Interviewer: What surface does this minibinder cover? The target is the ascorbate-specific PTS system EIIA component from Bacillaceae, or possibly one domain of it.

Target: MIREEIQGVDFKMSLIENNSILLNQEADTWQEAVKMVVDLLVKAGTVTEEYYDKIIKSTEELGAYYILCPKMAMPHARPGDYVLKDSFSFLTLKKPVLFPGEQEVDVLVCLAATNSDNHLEQALPQIATFFSQDQIFEKIYRSATAEDLLKLI

Starting binder: EEAEDLKFEVKELMERMRRLRSSSDDGDSDYFSPERMKEIIELFIKIYSLIDQLEDEEEDEDDDDDD

Backbone model:
Amino acid sequence: MIREEIQGVDFKMSLIENNSILLNQEADTWQEAVKMVVDLLVKAGTVTEEYYDKIIKSTEELGAYYILCPKMAMPHARPGDYVLKDSFSFLTLKKPVLFPGEQEVDVLVCLAATNSDNHLEQALPQIATFFSQDQIFEKIYRSATAEDLLKLI
Amino acid sequence: EEAEDLKFEVKELMERMRRLRSSSDDGDSDYFSPERMKEIIELFIKIYSLIDQLEDEEEDEDDDDDD
Repeated sequence: MIREEIQGVDFKMSLIENNSILLNQEADTWQEAVKMVVDLLVKAGTVTEEYYDKIIKSTEELGAYYILCPKMAMPHARPGDYVLKDSFSFLTLKKPVLFPGEQEVDVLVCLAATNSDNHLEQALPQIATFFSQDQIFEKIYRSATAEDLLKLI
Repeated sequence: EEAEDLKFEVKELMERMRRLRSSSDDGDSDYFSPERMKEIIELFIKIYSLIDQLEDEEEDEDDDDDD
């Protein structure tokens, strides 16, 4: 029932289908962290390599407008030819990196949407719901495997 | 110019969103409450719309913008 009526992307199922969870990594810069979380989607075939470049350009021009709560960034760019399928990836870092605006981030959820309605109507609310859970960051930090993380969604 | 006005608005909304994230009600468990997150999402949607507009203007020009 739940998944059969989804007209956009389902957060949990996307992470499962794309094998796009990567935990406890190290990155020295925010660009490296963004590359890591986007590359999960490139490997899955849901975005092209240009998606990373669009995210970097937008962030450098405008700042990290996609940091929705402390420690968590949602790197993304507007839909375009470089998004082949609506998808998510999930990355955690052992140590936070500074994003523009001196904002520390150690959890990244990359969102790729084929159109703005899927981004705003489907994907964004799911991320908001997940990060509104009680003690969600402590639970994320305790996750050692993708299976551990998936139990939280 | 219009692009510069859009960038200024984006920066103002980002700062307002950052202040919302820095809530002073810690003992309430509401920092990540659905209500607080909803306010943040509303600001993000405005920012997203302005960025979409900005990118259209910087690419320019001749997009026929007829929906």

Designer: Its two helices and connecting loop cover a largely hydrophobic patch, including target Leu62, Tyr65, Leu68, Pro70, Leu124 and Ala128, with His76 and Arg78 alongside. All structures and binding effects here are computed, not measured.

Interviewer: What happens if the binder takes phenylalanine 32 to methionine and tyrosine 48 to aspartate?

Designer: The pair is predicted to boost binding, giving the best design so far. Loop residue Met32 keeps the packing on target Cys69 and Pro70. In the second helix, Asp48 gives up tyrosine's contacts with target His76, Ser116 and His119 but forms a salt bridge with Arg78. That charge pairing may help, though neither mutation is tested alone.

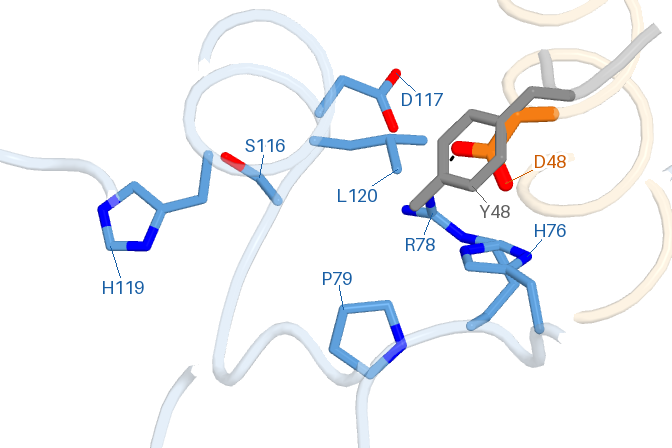
Binder tyrosine 48 to aspartate near target His76, Arg78 and Leu120, with the old side chain gray, the new one orange and target residues blue. Throughout, dashed lines are the polar contacts of just the one model drawn; a bond that most other predictions lack is treated as absent in the text.

Interviewer: On that background, what about arginine 21 to leucine with phenylalanine 44 to tryptophan?

Designer: The modelled interaction gets weaker, and both are dropped. Arg21, in the first helix, had hydrogen bonds to target Gln103 and the Ile67 backbone, which leucine's side chain cannot make. Phe44, in the second, sat among target Tyr65, Leu68 and Leu124, where tryptophan may be too bulky. This design cannot be placed reliably, so those explanations are tentative.

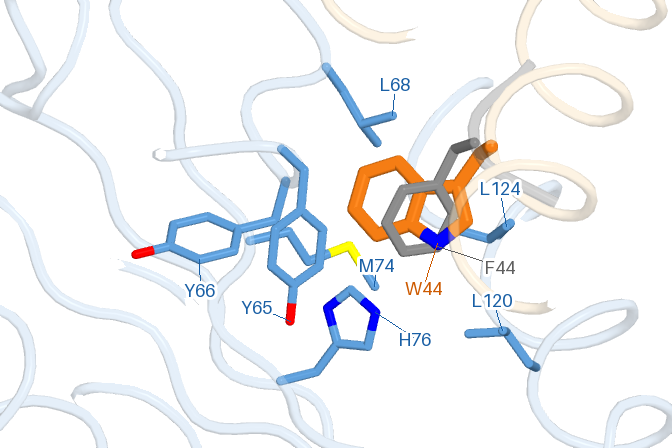
Phenylalanine 44 to tryptophan, with target Tyr65, Leu68, His76 and Leu124.

Interviewer: And aspartate 30 to isoleucine?

Designer: That is expected to help, and it stays. The aspartate in the binder's loop touched only target Pro70, while isoleucine also reaches Lys71 and Phe137. A hydrophobic side chain probably suits those rings and the lysine's carbon chain better than a charged one.

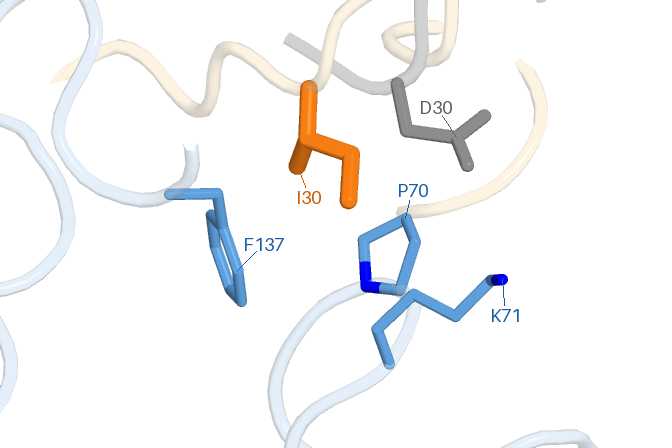
Aspartate 30 to isoleucine, with target Pro70, Lys71 and Phe137.

Interviewer: How does aspartate 52 to serine compare?

Designer: Predicted binding is essentially unchanged, so Asp52 remains. Serine loses the salt bridge and only grazes target Arg78. Binder Asp48 also pairs with that arginine, which may make this bridge dispensable.

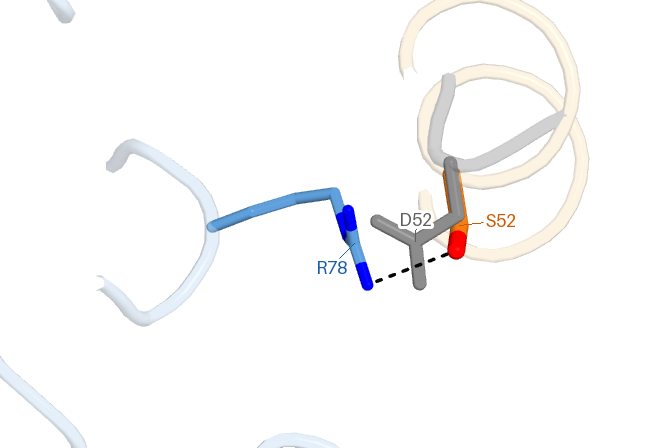
Aspartate 52 to serine, with target Arg78.

Interviewer: What about valine 10 to alanine with leucine 54 to tyrosine?

Designer: A predicted loss, so neither is kept. From opposite helices, Val10 brushed target Leu62 and Leu54 packed against it. Neither replacement holds a steady contact, suggesting that this leucine is less well covered.

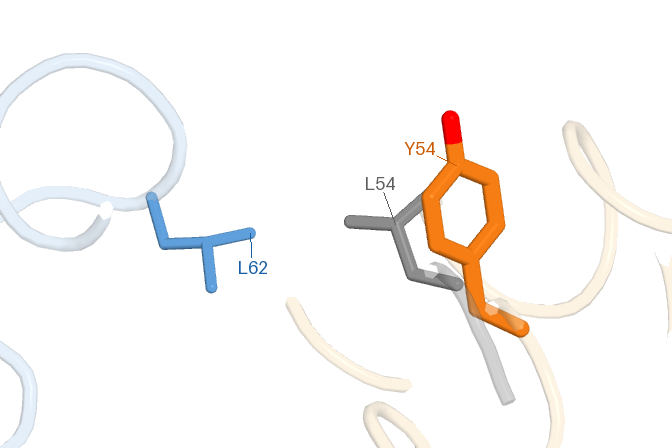
Leucine 54 to tyrosine, with target Leu62.

Interviewer: And methionine 37 to isoleucine?

Designer: It is expected to hurt greatly and is rejected. Both side chains, early in the second helix, touch target Ala128 and Ser132, so the contacts don't explain it. Perhaps branched isoleucine fits less well than flexible methionine.

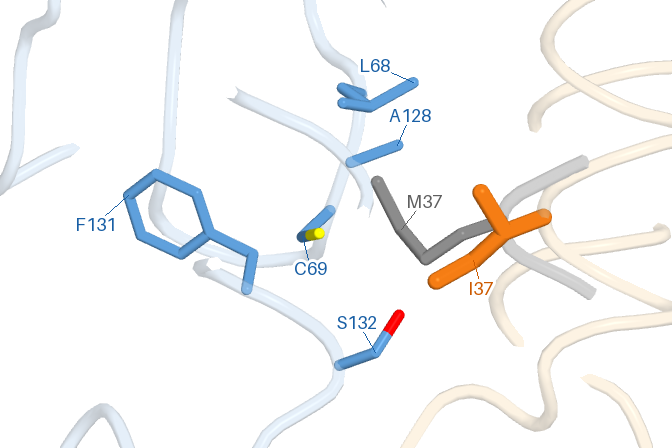
Methionine 37 to isoleucine, with target Ala128 and Ser132.

Interviewer: Suppose methionine 37 to isoleucine comes with glutamate 55 to glutamine?

Designer: The modelled interaction gets much weaker, and the pair is discarded. Gln55 still lies against target Arg78 but loses the salt bridge. Ile37 keeps methionine's neighbors, yet its result alone makes it the likelier cause.

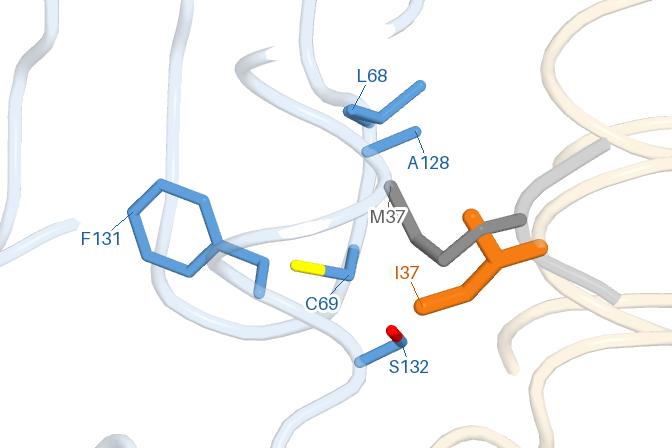
Methionine 37 to isoleucine, with target Leu68, Ala128 and Ser132.

Interviewer: What do tyrosine 31 to asparagine and aspartate 52 to serine do?

Designer: They are predicted to diminish binding and are left out. Loop position 31 trades light contact with target Ser132 and Gln133 for light contact with Gln135. Ser52 replaces the Arg78 salt bridge with a backbone hydrogen bond. Serine alone was neutral, which points to asparagine or the combination.

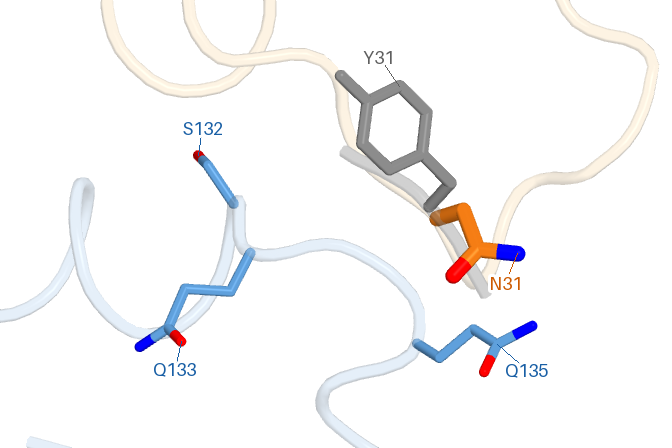
Tyrosine 31 to asparagine, with target Ser132, Gln133 and Gln135.

Interviewer: And arginine 21 to glutamine with methionine 32 to arginine?

Designer: Those are expected to hurt, so they go no further. Gln21 still bonds to the target backbone but loses Gln103. Arg32 finds a salt bridge with target Asp134, yet both positions leave Cys69 and Pro70, and binder Ile30 loses Lys71 and Phe137. The new bridge apparently cannot replace that packing.

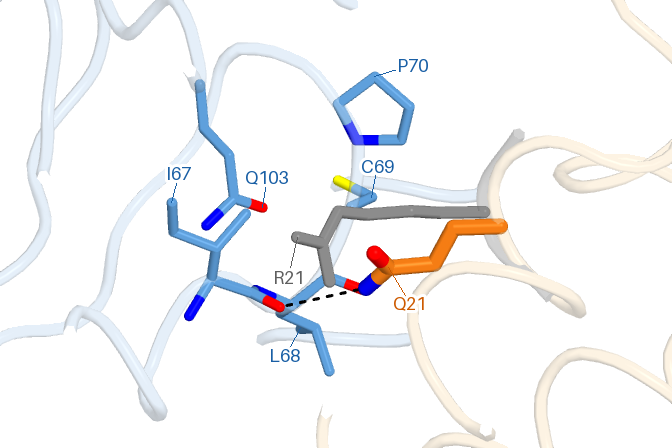
Arginine 21 to glutamine, with target Ile67, Cys69, Pro70 and Gln103.

Interviewer: What about arginine 18 to serine with isoleucine 41 to glutamine?

Designer: The modelled interaction weakens, and neither is retained. Ser18, in the first helix, loses a faint contact with target Gln103. Gln41, in the second, still meets target Leu124 and Ala128, but its polar amide probably suits them less than isoleucine does.

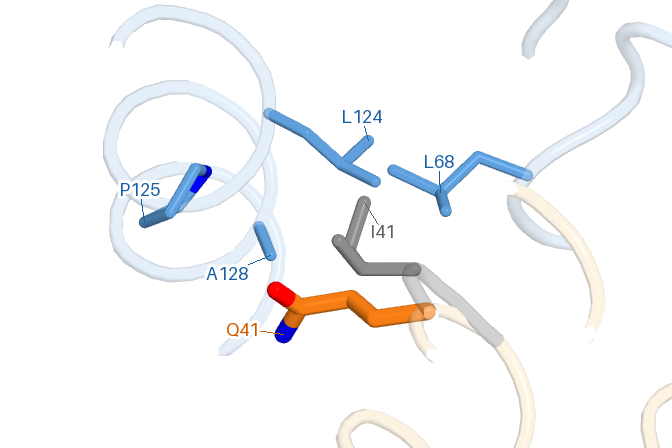
Isoleucine 41 to glutamine, with target Leu124 and Ala128.

Interviewer: How about serine 24 to valine, glutamate 55 to glutamine and glutamate 58 to glutamine?

Designer: A predicted gain, making this the best design so far. Glu58, late in the second helix, sat near target Glu61, so neutral glutamine plausibly relieves repulsion. Gln55 keeps its packing on Arg78 without the salt bridge, and position 24 has no stable contact before or after. The credit cannot be divided among them.

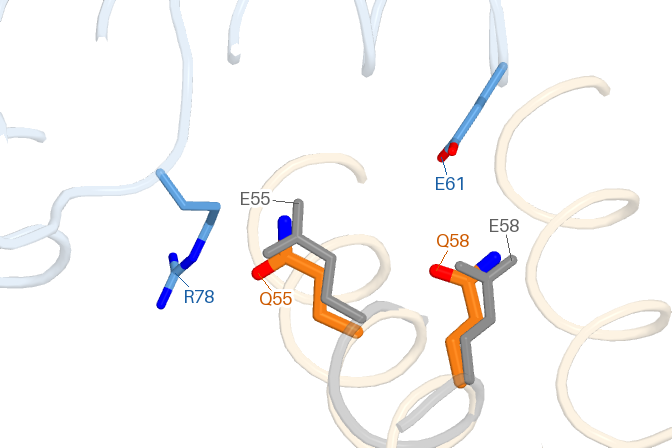
Glutamate 55 to glutamine and glutamate 58 to glutamine, with target Glu61 and Arg78.

Interviewer: From there, what of methionine 37 to isoleucine, aspartate 48 to glutamine and isoleucine 51 to tryptophan?

Designer: They are predicted to diminish binding sharply, and all are dropped. Gln48 loses the salt bridge with target Arg78. Bulky Trp51 keeps Leu62 but leaves Tyr65 and Arg78 for Glu61. Ile37 adds target Phe131, though its earlier results suggest it could explain much of the loss.

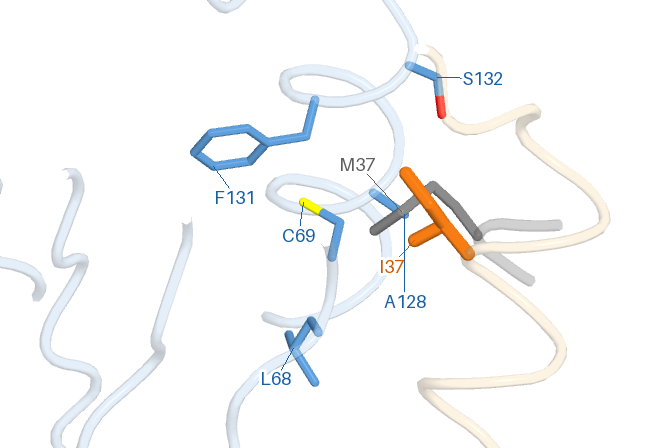
Methionine 37 to isoleucine, with target Ala128, Phe131 and Ser132.

Interviewer: And methionine 37 to isoleucine alone, on this newer background?

Designer: It is expected to hurt, so methionine stays. Isoleucine keeps target Ala128 and trades Ser132 for Cys69. Its contacts vary between designs while the direction of the outcome holds, suggesting a problem of shape.

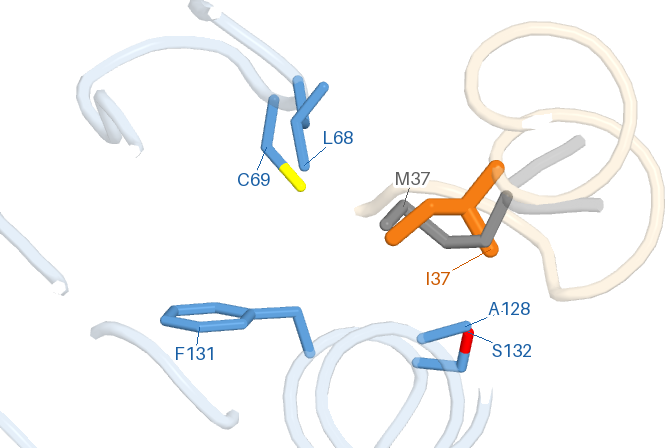
Methionine 37 to isoleucine, with target Cys69, Ala128 and Ser132.

Interviewer: What does lysine 11 to methionine do?

Designer: It brings a predicted loss and is not adopted. Lys11, in the first helix, packed on target Leu62 and hydrogen-bonded to its backbone. Methionine lacks the amino group for that bond and makes no lasting contact. Binder Asp48 also loses its bridge to Arg78.

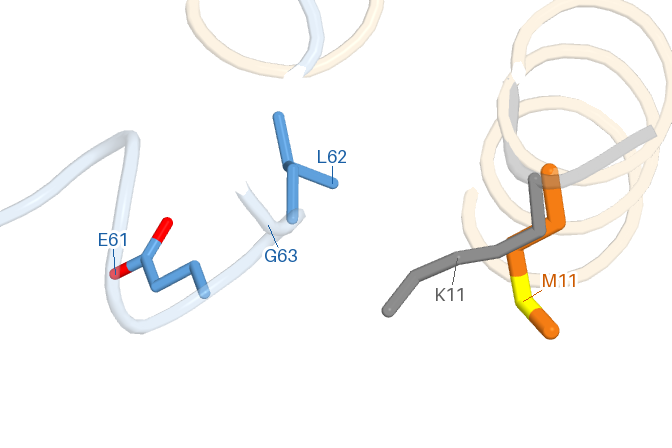
Lysine 11 to methionine, with target Glu61, Leu62 and Gly63.

Interviewer: And aspartate 25 to leucine with phenylalanine 44 to leucine?

Designer: The modelled interaction gets stronger, and both join the best design so far. Leu44 keeps target Tyr65, Leu68, His76 and Leu124 while releasing Tyr66, Met74 and Leu120. A smaller hydrophobic side chain may settle more easily here. Loop position 25 has no steady contact either way, but could contribute indirectly.

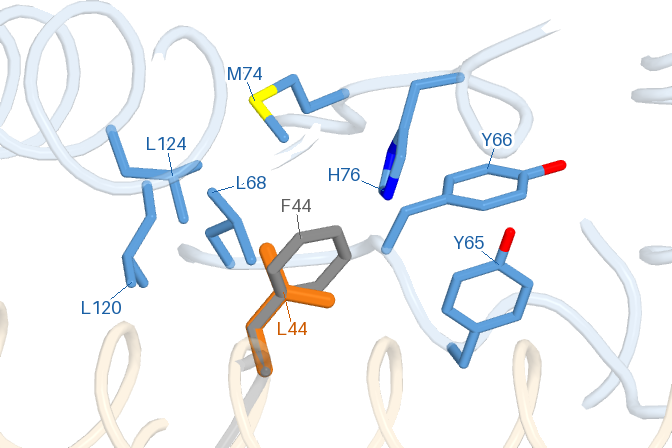
Phenylalanine 44 to leucine, with target Tyr65, Leu68, His76 and Leu124.

Interviewer: How do tyrosine 31 to asparagine and aspartate 52 to serine fare on this version?

Designer: Predicted binding hardly moves, so they are not carried forward. Asn31 now hydrogen-bonds to the backbone of target Gln135, and Ser52 to Arg78. Binder Asp48 and position 52 lose their bridges to that arginine while Asp56 and Glu59 gain them, perhaps compensating. The pair's effect seems to depend on its background.

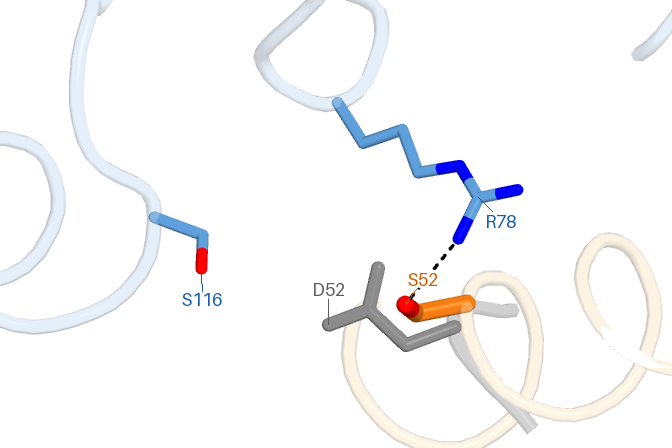
Aspartate 52 to serine, with target Arg78 and Ser116.

Interviewer: Which design comes out best overall?

Designer: The one carrying Val24, Leu25, Ile30, Met32, Leu44, Asp48, Gln55 and Gln58. Its modelled interface is confident, and it is predicted to bind far better than the start.

Final binder: EEAEDLKFEVKELMERMRRLRSSVLDGDSIYMSPERMKEIIELLIKIDSLIDQLQDEQEDEDDDDDD

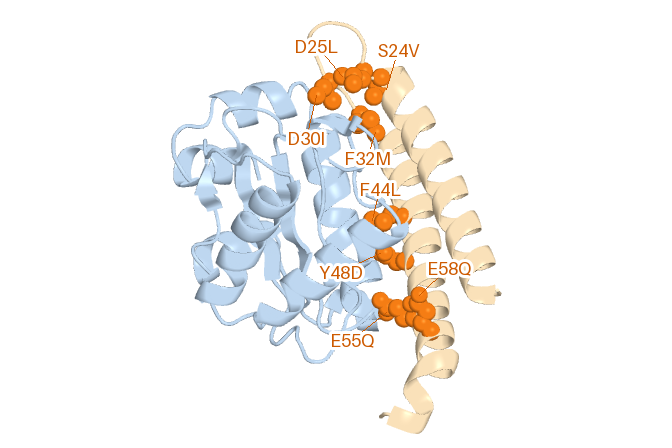
The final complex, with the target pale blue, the binder pale orange and side chains that differ from the start as orange spheres.

Interviewer: So what does this target want from a binder?

Designer: The predictions favor hydrophobic coverage: binder Ile30 and Met32 around target Pro70, Met37 and Ile41 against Ala128, Leu44 between Tyr65 and Leu124, and Ile51 and Leu54 on Leu62. They also favor Lys11 and Arg21, whose long side chains can both pack and donate hydrogen bonds, an acid such as Asp48 near target Arg78, and neutral Gln58 beside Glu61. Extra salt bridges to Arg78 appear optional.

The clearest thing they disfavor is isoleucine at binder position 37, followed by methionine at 11. Large aromatics at 44, 51 or 54, and polar replacements at 32 or 41, also look unpromising, though that evidence comes from combined mutations.